Biochemist: How can a nanobody hold a surface that mixes an exposed strand edge, greasy aromatic rings and charged helical side chains? That is the problem posed by this PqqD family protein from an Ignavibacteria bacterium.

The target sequence, possibly a single domain, is: MKLQKNLALSESGFAFHSSTGDTFLLNDTGNFILHLIQSGNNEAEILNSVIEEFDVEKNIAEKDLIDFISRIKNFNLIEAE

The starting nanobody is: QVQLVESGGGLVQAGGSLRLSCAASGFSFPVWRMEWYRQAPGKEREGLASIESSGHGTRYADSVKGRFTISRDNAKNTVYLQMNSLKPEDTAVYYCNVLSELSRGIYLIYWGQGTQVTVSA

Co-folded model of the target and the binder:
Amino acid sequence: MKLQKNLALSESGFAFHSSTGDTFLLNDTGNFILHLIQSGNNEAEILNSVIEEFDVEKNIAEKDLIDFISRIKNFNLIEAE
Amino acid sequence: QVQLVESGGGLVQAGGSLRLSCAASGFSFPVWRMEWYRQAPGKEREGLASIESSGHGTRYADSVKGRFTISRDNAKNTVYLQMNSLKPEDTAVYYCNVLSELSRGIYLIYWGQGTQVTVSA
């Protein structure tokens, strides 16, 4: 899975979609996940990184990650397959 | 169409006061938070104050704490910044922003065009 080509990320959680002019703000966890996607990580790698970074139980992290990926697809932050 | 209109800027003597307003309209999603920033010539944009949609949860930068007060009028969709005891160092363009909540943890952010505040010695 890949970020939209026209999406620019900042370290502070801002994401700019140049084709629409929209600016998004994501919370710390969302920002962390988007940067991992930008770096080419797959879902399993992202899950492990989230568990380690935020010290969250695997089952909770997995459910939250699936939900988050679904939401960022709906808002066109990642490319369609 | 989203619109943010700042007003209330101008020239004021040191020790004086100004009240900035930011009128917001056209949002498709609930407003979560409104904020004030400023940018002086040659400096990075500095966050000053924020207020959550409930009217609670105000926060202030140390540089303005005790002198500036953020408030909002939800009936008018307007946020205010009351600036007291102004100093020449407060000279900057002042911007409001609005964060509109798309989903938990994901917000759209809108910026106003800014209003100039100049504090003379």

Structural biologist: Every structure and binding verdict here comes from calculation, not experiment. Numbering is sequential along each chain, rather than by an antibody scheme. In the starting model, the binder's CDR3 pairs with the target's backbone at T23, L25 and N27, and rests against its F24, F68 and F75. This is our first reference, the best design so far.

Biochemist: What happens with L99Y, G105V and I106Y in CDR3?

Structural biologist: The predicted effect is strongly negative, and no reliable pose emerges. In the reference, L99 grazes target L25, G105 bonds to the N27 backbone and I106 touches F68. Added bulk may crowd the loop, but no single mutation can be blamed.

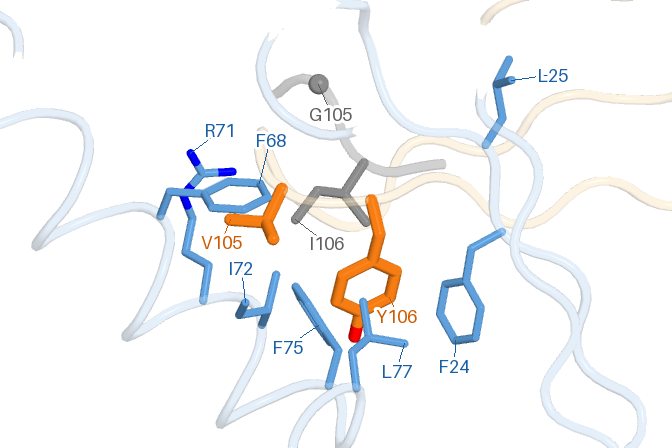
I106Y and G105V overlaid on the reference pose near target F24, F68 and R71, with old side chains gray, new ones orange and target residues blue. Each close-up shows one of several predicted models, with close polar atoms joined by dashes; a bond that most other predictions lack is treated as absent in the text.

Biochemist: And I106R alone?

Structural biologist: Strongly negative, with no dependable placement predicted. Isoleucine offers hydrocarbon to target F68, and a charged group probably suits that greasy spot poorly.

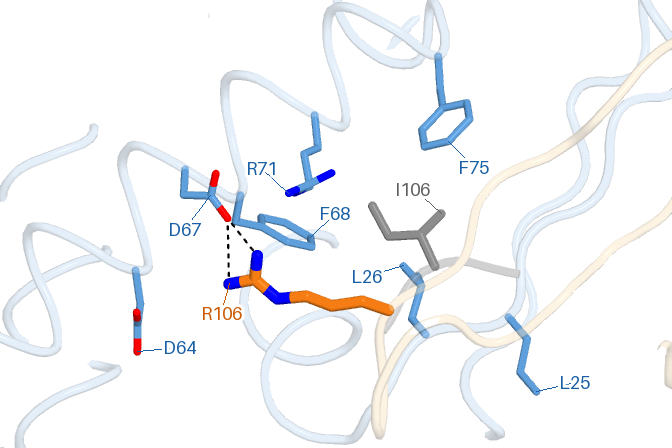
I106R near target L26, F68 and R71.

Biochemist: How about S103H with Y107L?

Structural biologist: Again the predicted effect is large and negative, leaving the pose uncertain. S103 hydrogen-bonds to target R71 in the reference, while Y107 lies against L25 and pairs with its backbone. Either replacement could disturb the fit.

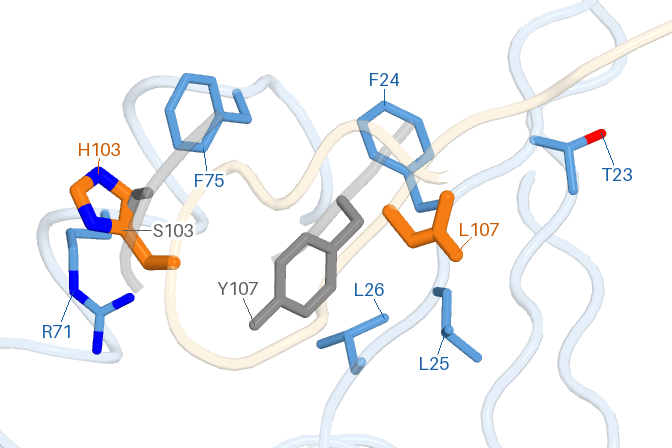
S103H and Y107L overlaid on the reference pose near target L25 and R71.

Biochemist: What do L102H, S103W and I106L do?

Structural biologist: They have a heavily negative predicted effect and yield no trustworthy complex. Histidine brings polarity where L102 meets target F24 and F75, and tryptophan is far larger than the serine beside R71. The milder change next to F68, I106L, cannot be judged separately.

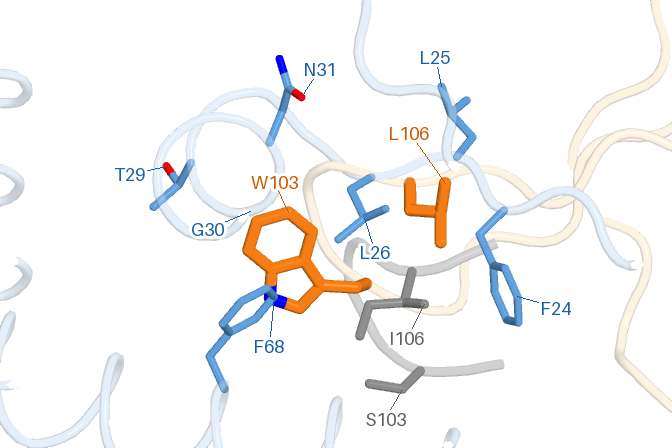
S103W and I106L overlaid on the reference pose near target F24, L26 and F68.

Biochemist: What about S100L, also in CDR3?

Structural biologist: Its predicted effect is positive, making this the reference. Neither serine nor leucine steadily touches the target, although binder Y110 gains a hydrogen bond to target D22. Any influence is presumably indirect, perhaps through loop shape.

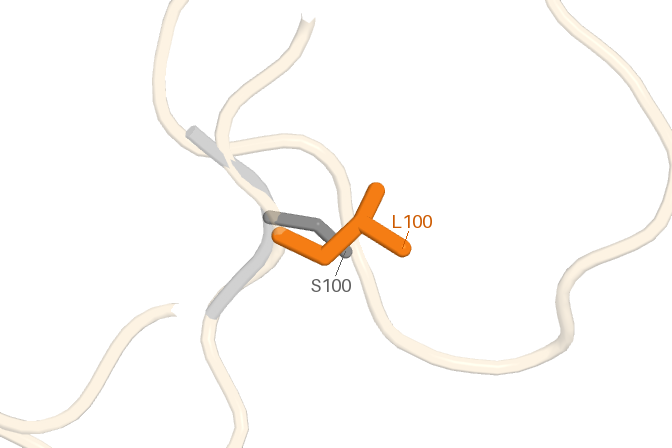
S100L, with no target residue close enough to draw.

Biochemist: Then G105L with I106L?

Structural biologist: The pair is positive in the prediction, and both carry forward. L105 keeps glycine's backbone bond to target N27 and adds packing against N27, T29, G30, D64 and F68. Position 106 shifts from target F68, R71 and F75 to F24, L26 and F68, plausibly settling between strand and helix.

The binder's L102 now contacts and hydrogen-bonds to R71, replacing bonds from S103 and R104. Its CDR1 residue F29 reaches target F75, while Y110 loses its bond. The credit belongs to the pair.

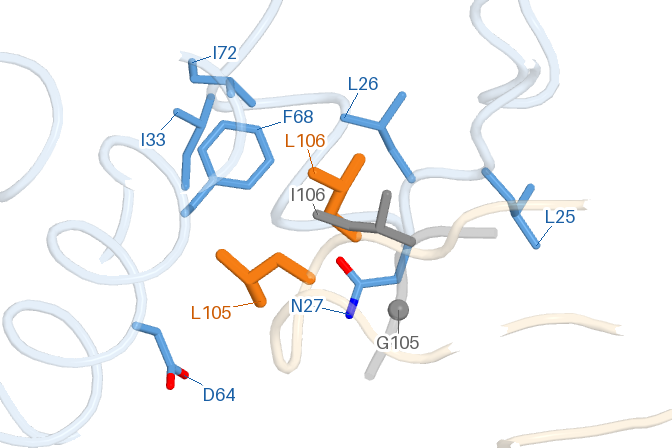
G105L and I106L near target L26, N27, D64 and F68.

Biochemist: What comes of L105G with Y107R?

Structural biologist: A large negative effect is predicted. Both backbone bonds survive, but glycine gives up the packing at 105, and arginine lacks tyrosine's contact with target L25. Binder R104 also loses a backbone bond to N27, though S103 gains contacts with D67 and R71. Backbone pairing alone seems insufficient.

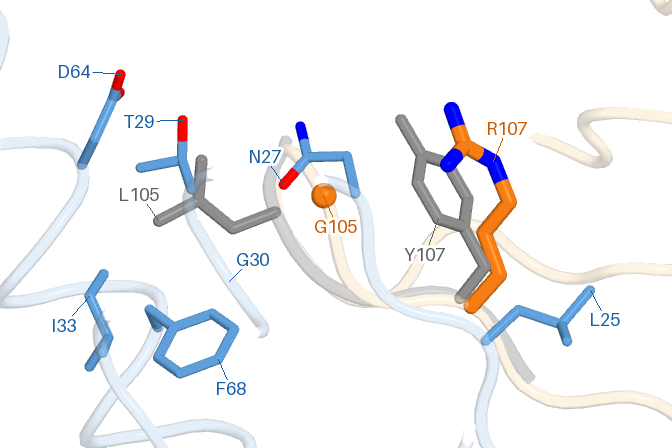
L105G and Y107R near target L25, N27 and F68.

Biochemist: And E52L, over in CDR2?

Structural biologist: The prediction is essentially unchanged, so the reference stays. Neither side chain has a lasting target contact, which probably explains the indifference.

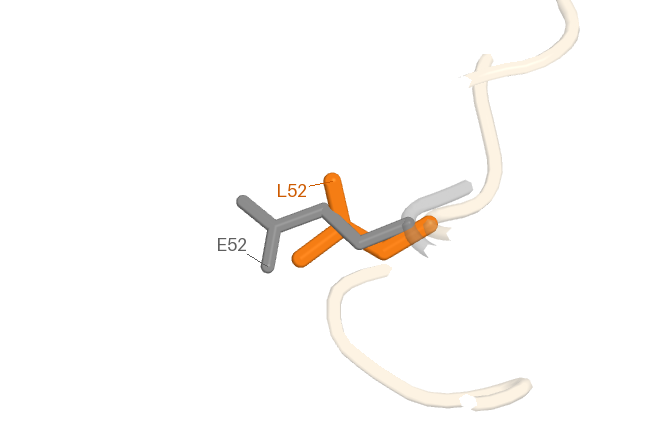
E52L, with no target residue within drawing range.

Biochemist: What does L105T do?

Structural biologist: Its predicted effect is neutral, and leucine stays. Threonine keeps the backbone bond and the packing against target N27, T29 and D64, but loses G30 and F68. Those last contacts appear dispensable here, and a smaller, partly polar side chain can serve.

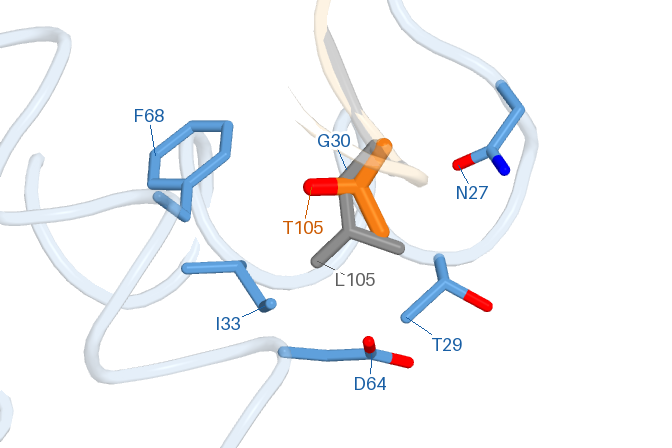
L105T near target N27, T29 and D64.

Biochemist: How do S103N, Y107W and I109T fare?

Structural biologist: The predicted effect is negative. N103 only brushes the target helix, where serine rests against D67. W107 retains target L25 and adds N27. T109 keeps its backbone bond and packing with T23, but loses isoleucine's contacts with F14 and L25. That lost hydrophobic cover may matter, though it is not isolated.

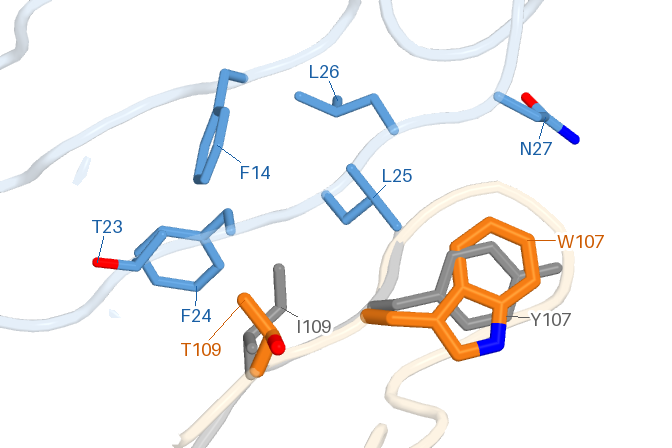
Y107W and I109T near target F14, T23, L25 and N27.

Biochemist: And the binder's F29L with Y107R?

Structural biologist: Negative, according to the prediction. L29 lacks phenylalanine's steady contact with target F75, and R107 again keeps the backbone bond to L25 without packing against it. Removing either ring could be responsible.

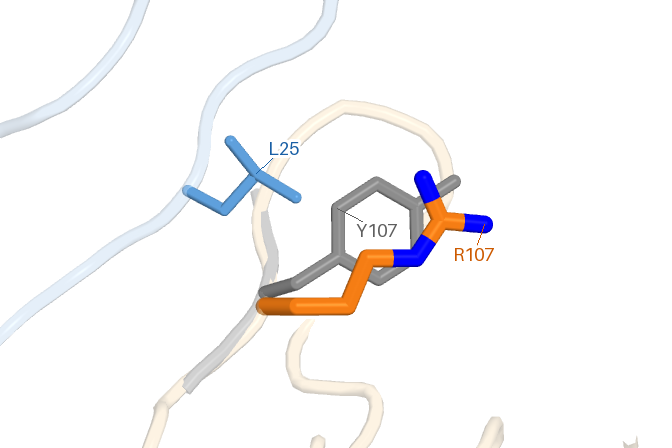
Y107R beside target L25.

Biochemist: What about L102Y with R104K?

Structural biologist: The predicted effect is sharply negative. Y102 holds target R71 and F75 but loses F24. K104 preserves the backbone bond to N27 and the salt bridge to D64, but not arginine's packing against D64. Binder F29, L105 and L108 also lose contact with F75, D64 and D22, respectively. Similar chemistry apparently does not guarantee a similar fit.

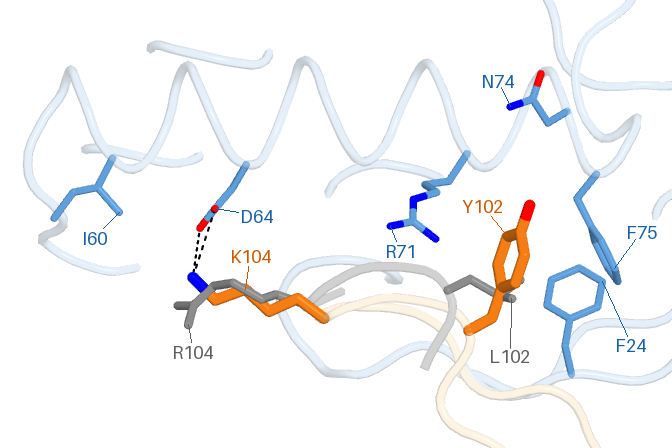
L102Y and R104K near target F24, D64, R71 and F75.

Biochemist: How does the CDR3 set L99I, S103T and L108I do?

Structural biologist: Its predicted effect is positive, so all three enter the reference. T103 keeps serine's contact with target D67 and adds R71. I108 touches D22, F24 and F75, as leucine does, while I99 gives up a glancing contact with L25. Binder W32, in CDR1, now meets L25, and L106 reaches R71. All three new residues are beta-branched and might steady an extended loop, but their contributions are inseparable.

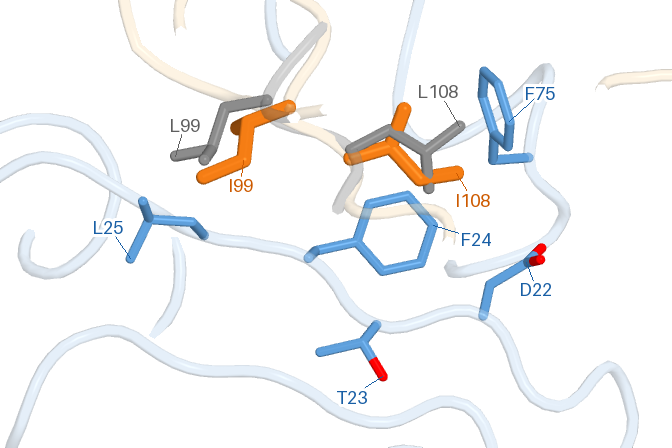
L108I and L99I near target D22, F24, L25 and F75.

Biochemist: And L106M?

Structural biologist: No appreciable change is predicted, so leucine remains. Methionine keeps target F24, L26, F68 and R71 and adds I72. The pocket seems to accept either aliphatic shape, without rewarding the extra reach.

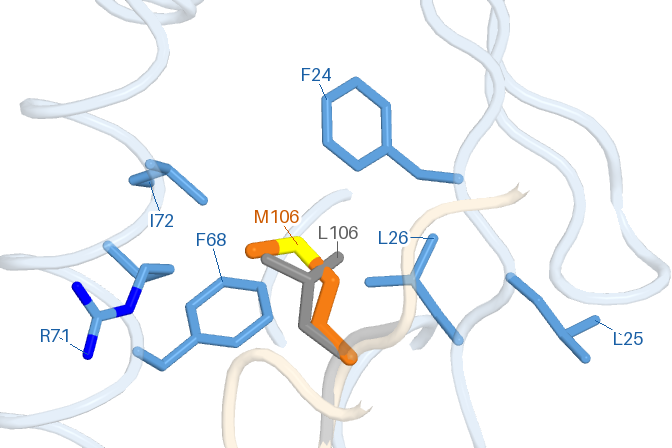
L106M near target F24, L26, F68 and I72.

Biochemist: What follows from binder F29W with R104F?

Structural biologist: A negative predicted effect. W29 adds target F75 to the existing R71 contact. F104 keeps the backbone bond to N27 but cannot form the salt bridge to D64. Binder L102 and L106 also lose packing against R71, and L105 against D64. The missing charge is a plausible cause, though tryptophan may contribute.

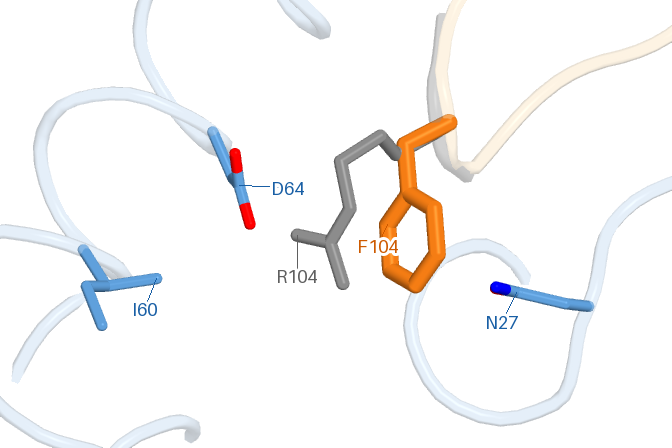
R104F near target N27, I60 and D64.

Biochemist: And binder F29L, L102Y and Y107H together?

Structural biologist: The predicted effect is severely negative, with no credible pose. In the reference, F29 meets target R71, L102 meets F24, R71 and F75, and Y107 covers L25. Altering all three may remove too much support.

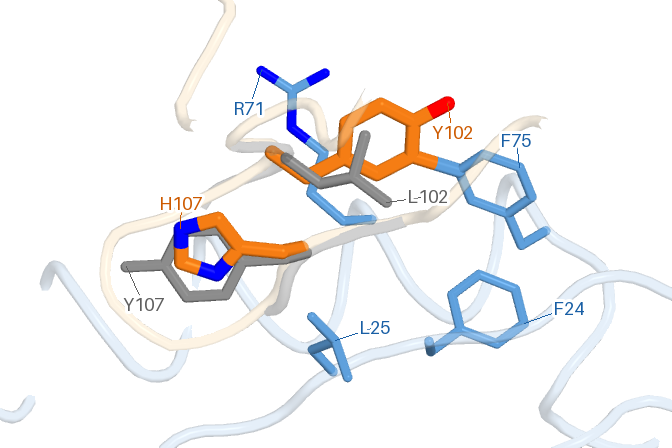
L102Y and Y107H near target F24, L25, R71 and F75.

Biochemist: Which design is best overall?

Structural biologist: The one carrying L99I, S100L, S103T, G105L, I106L and L108I. Its predicted binding is far better than the start's, and its interface is modelled with confidence.

Its sequence is: QVQLVESGGGLVQAGGSLRLSCAASGFSFPVWRMEWYRQAPGKEREGLASIESSGHGTRYADSVKGRFTISRDNAKNTVYLQMNSLKPEDTAVYYCNVILELTRLLYIIYWGQGTQVTVSA

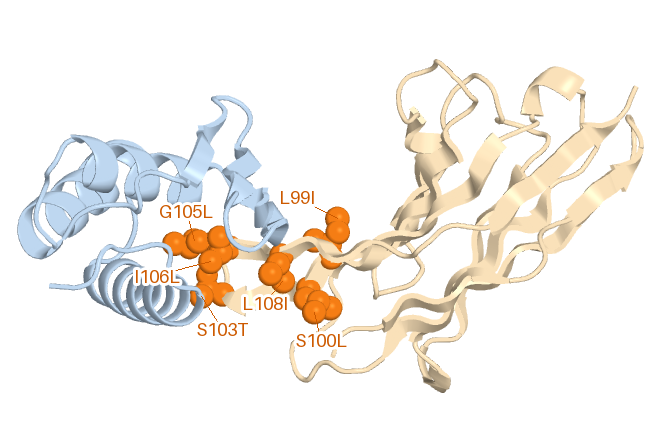
The final complex, with the target pale blue, the binder pale orange and side chains differing from the start as orange spheres.

Biochemist: So what does this target want from a binder?

Structural biologist: The predictions favor a CDR3 whose positions 105, 107 and 109 pair with the target backbone at N27, L25 and T23. They favor aliphatic side chains at binder 102, 106 and 108 against the patch formed by target F24, L26, F68 and F75. Leucine or methionine serves at 106, leucine or threonine at 105, and leucine helps at 100 without steady contact.

The best design also has a small threonine at 103, arginine at 104 facing target D64, tyrosine at 107 over L25 and isoleucine at 109 against F14, with CDR1's F29 and W32 in support. The clearest thing to avoid is arginine at 106. On evidence from combined mutations only, the predictions also disfavor rings at 102 or 103, a return to glycine at 105, and replacing the binder's F29, R104, Y107 or I109.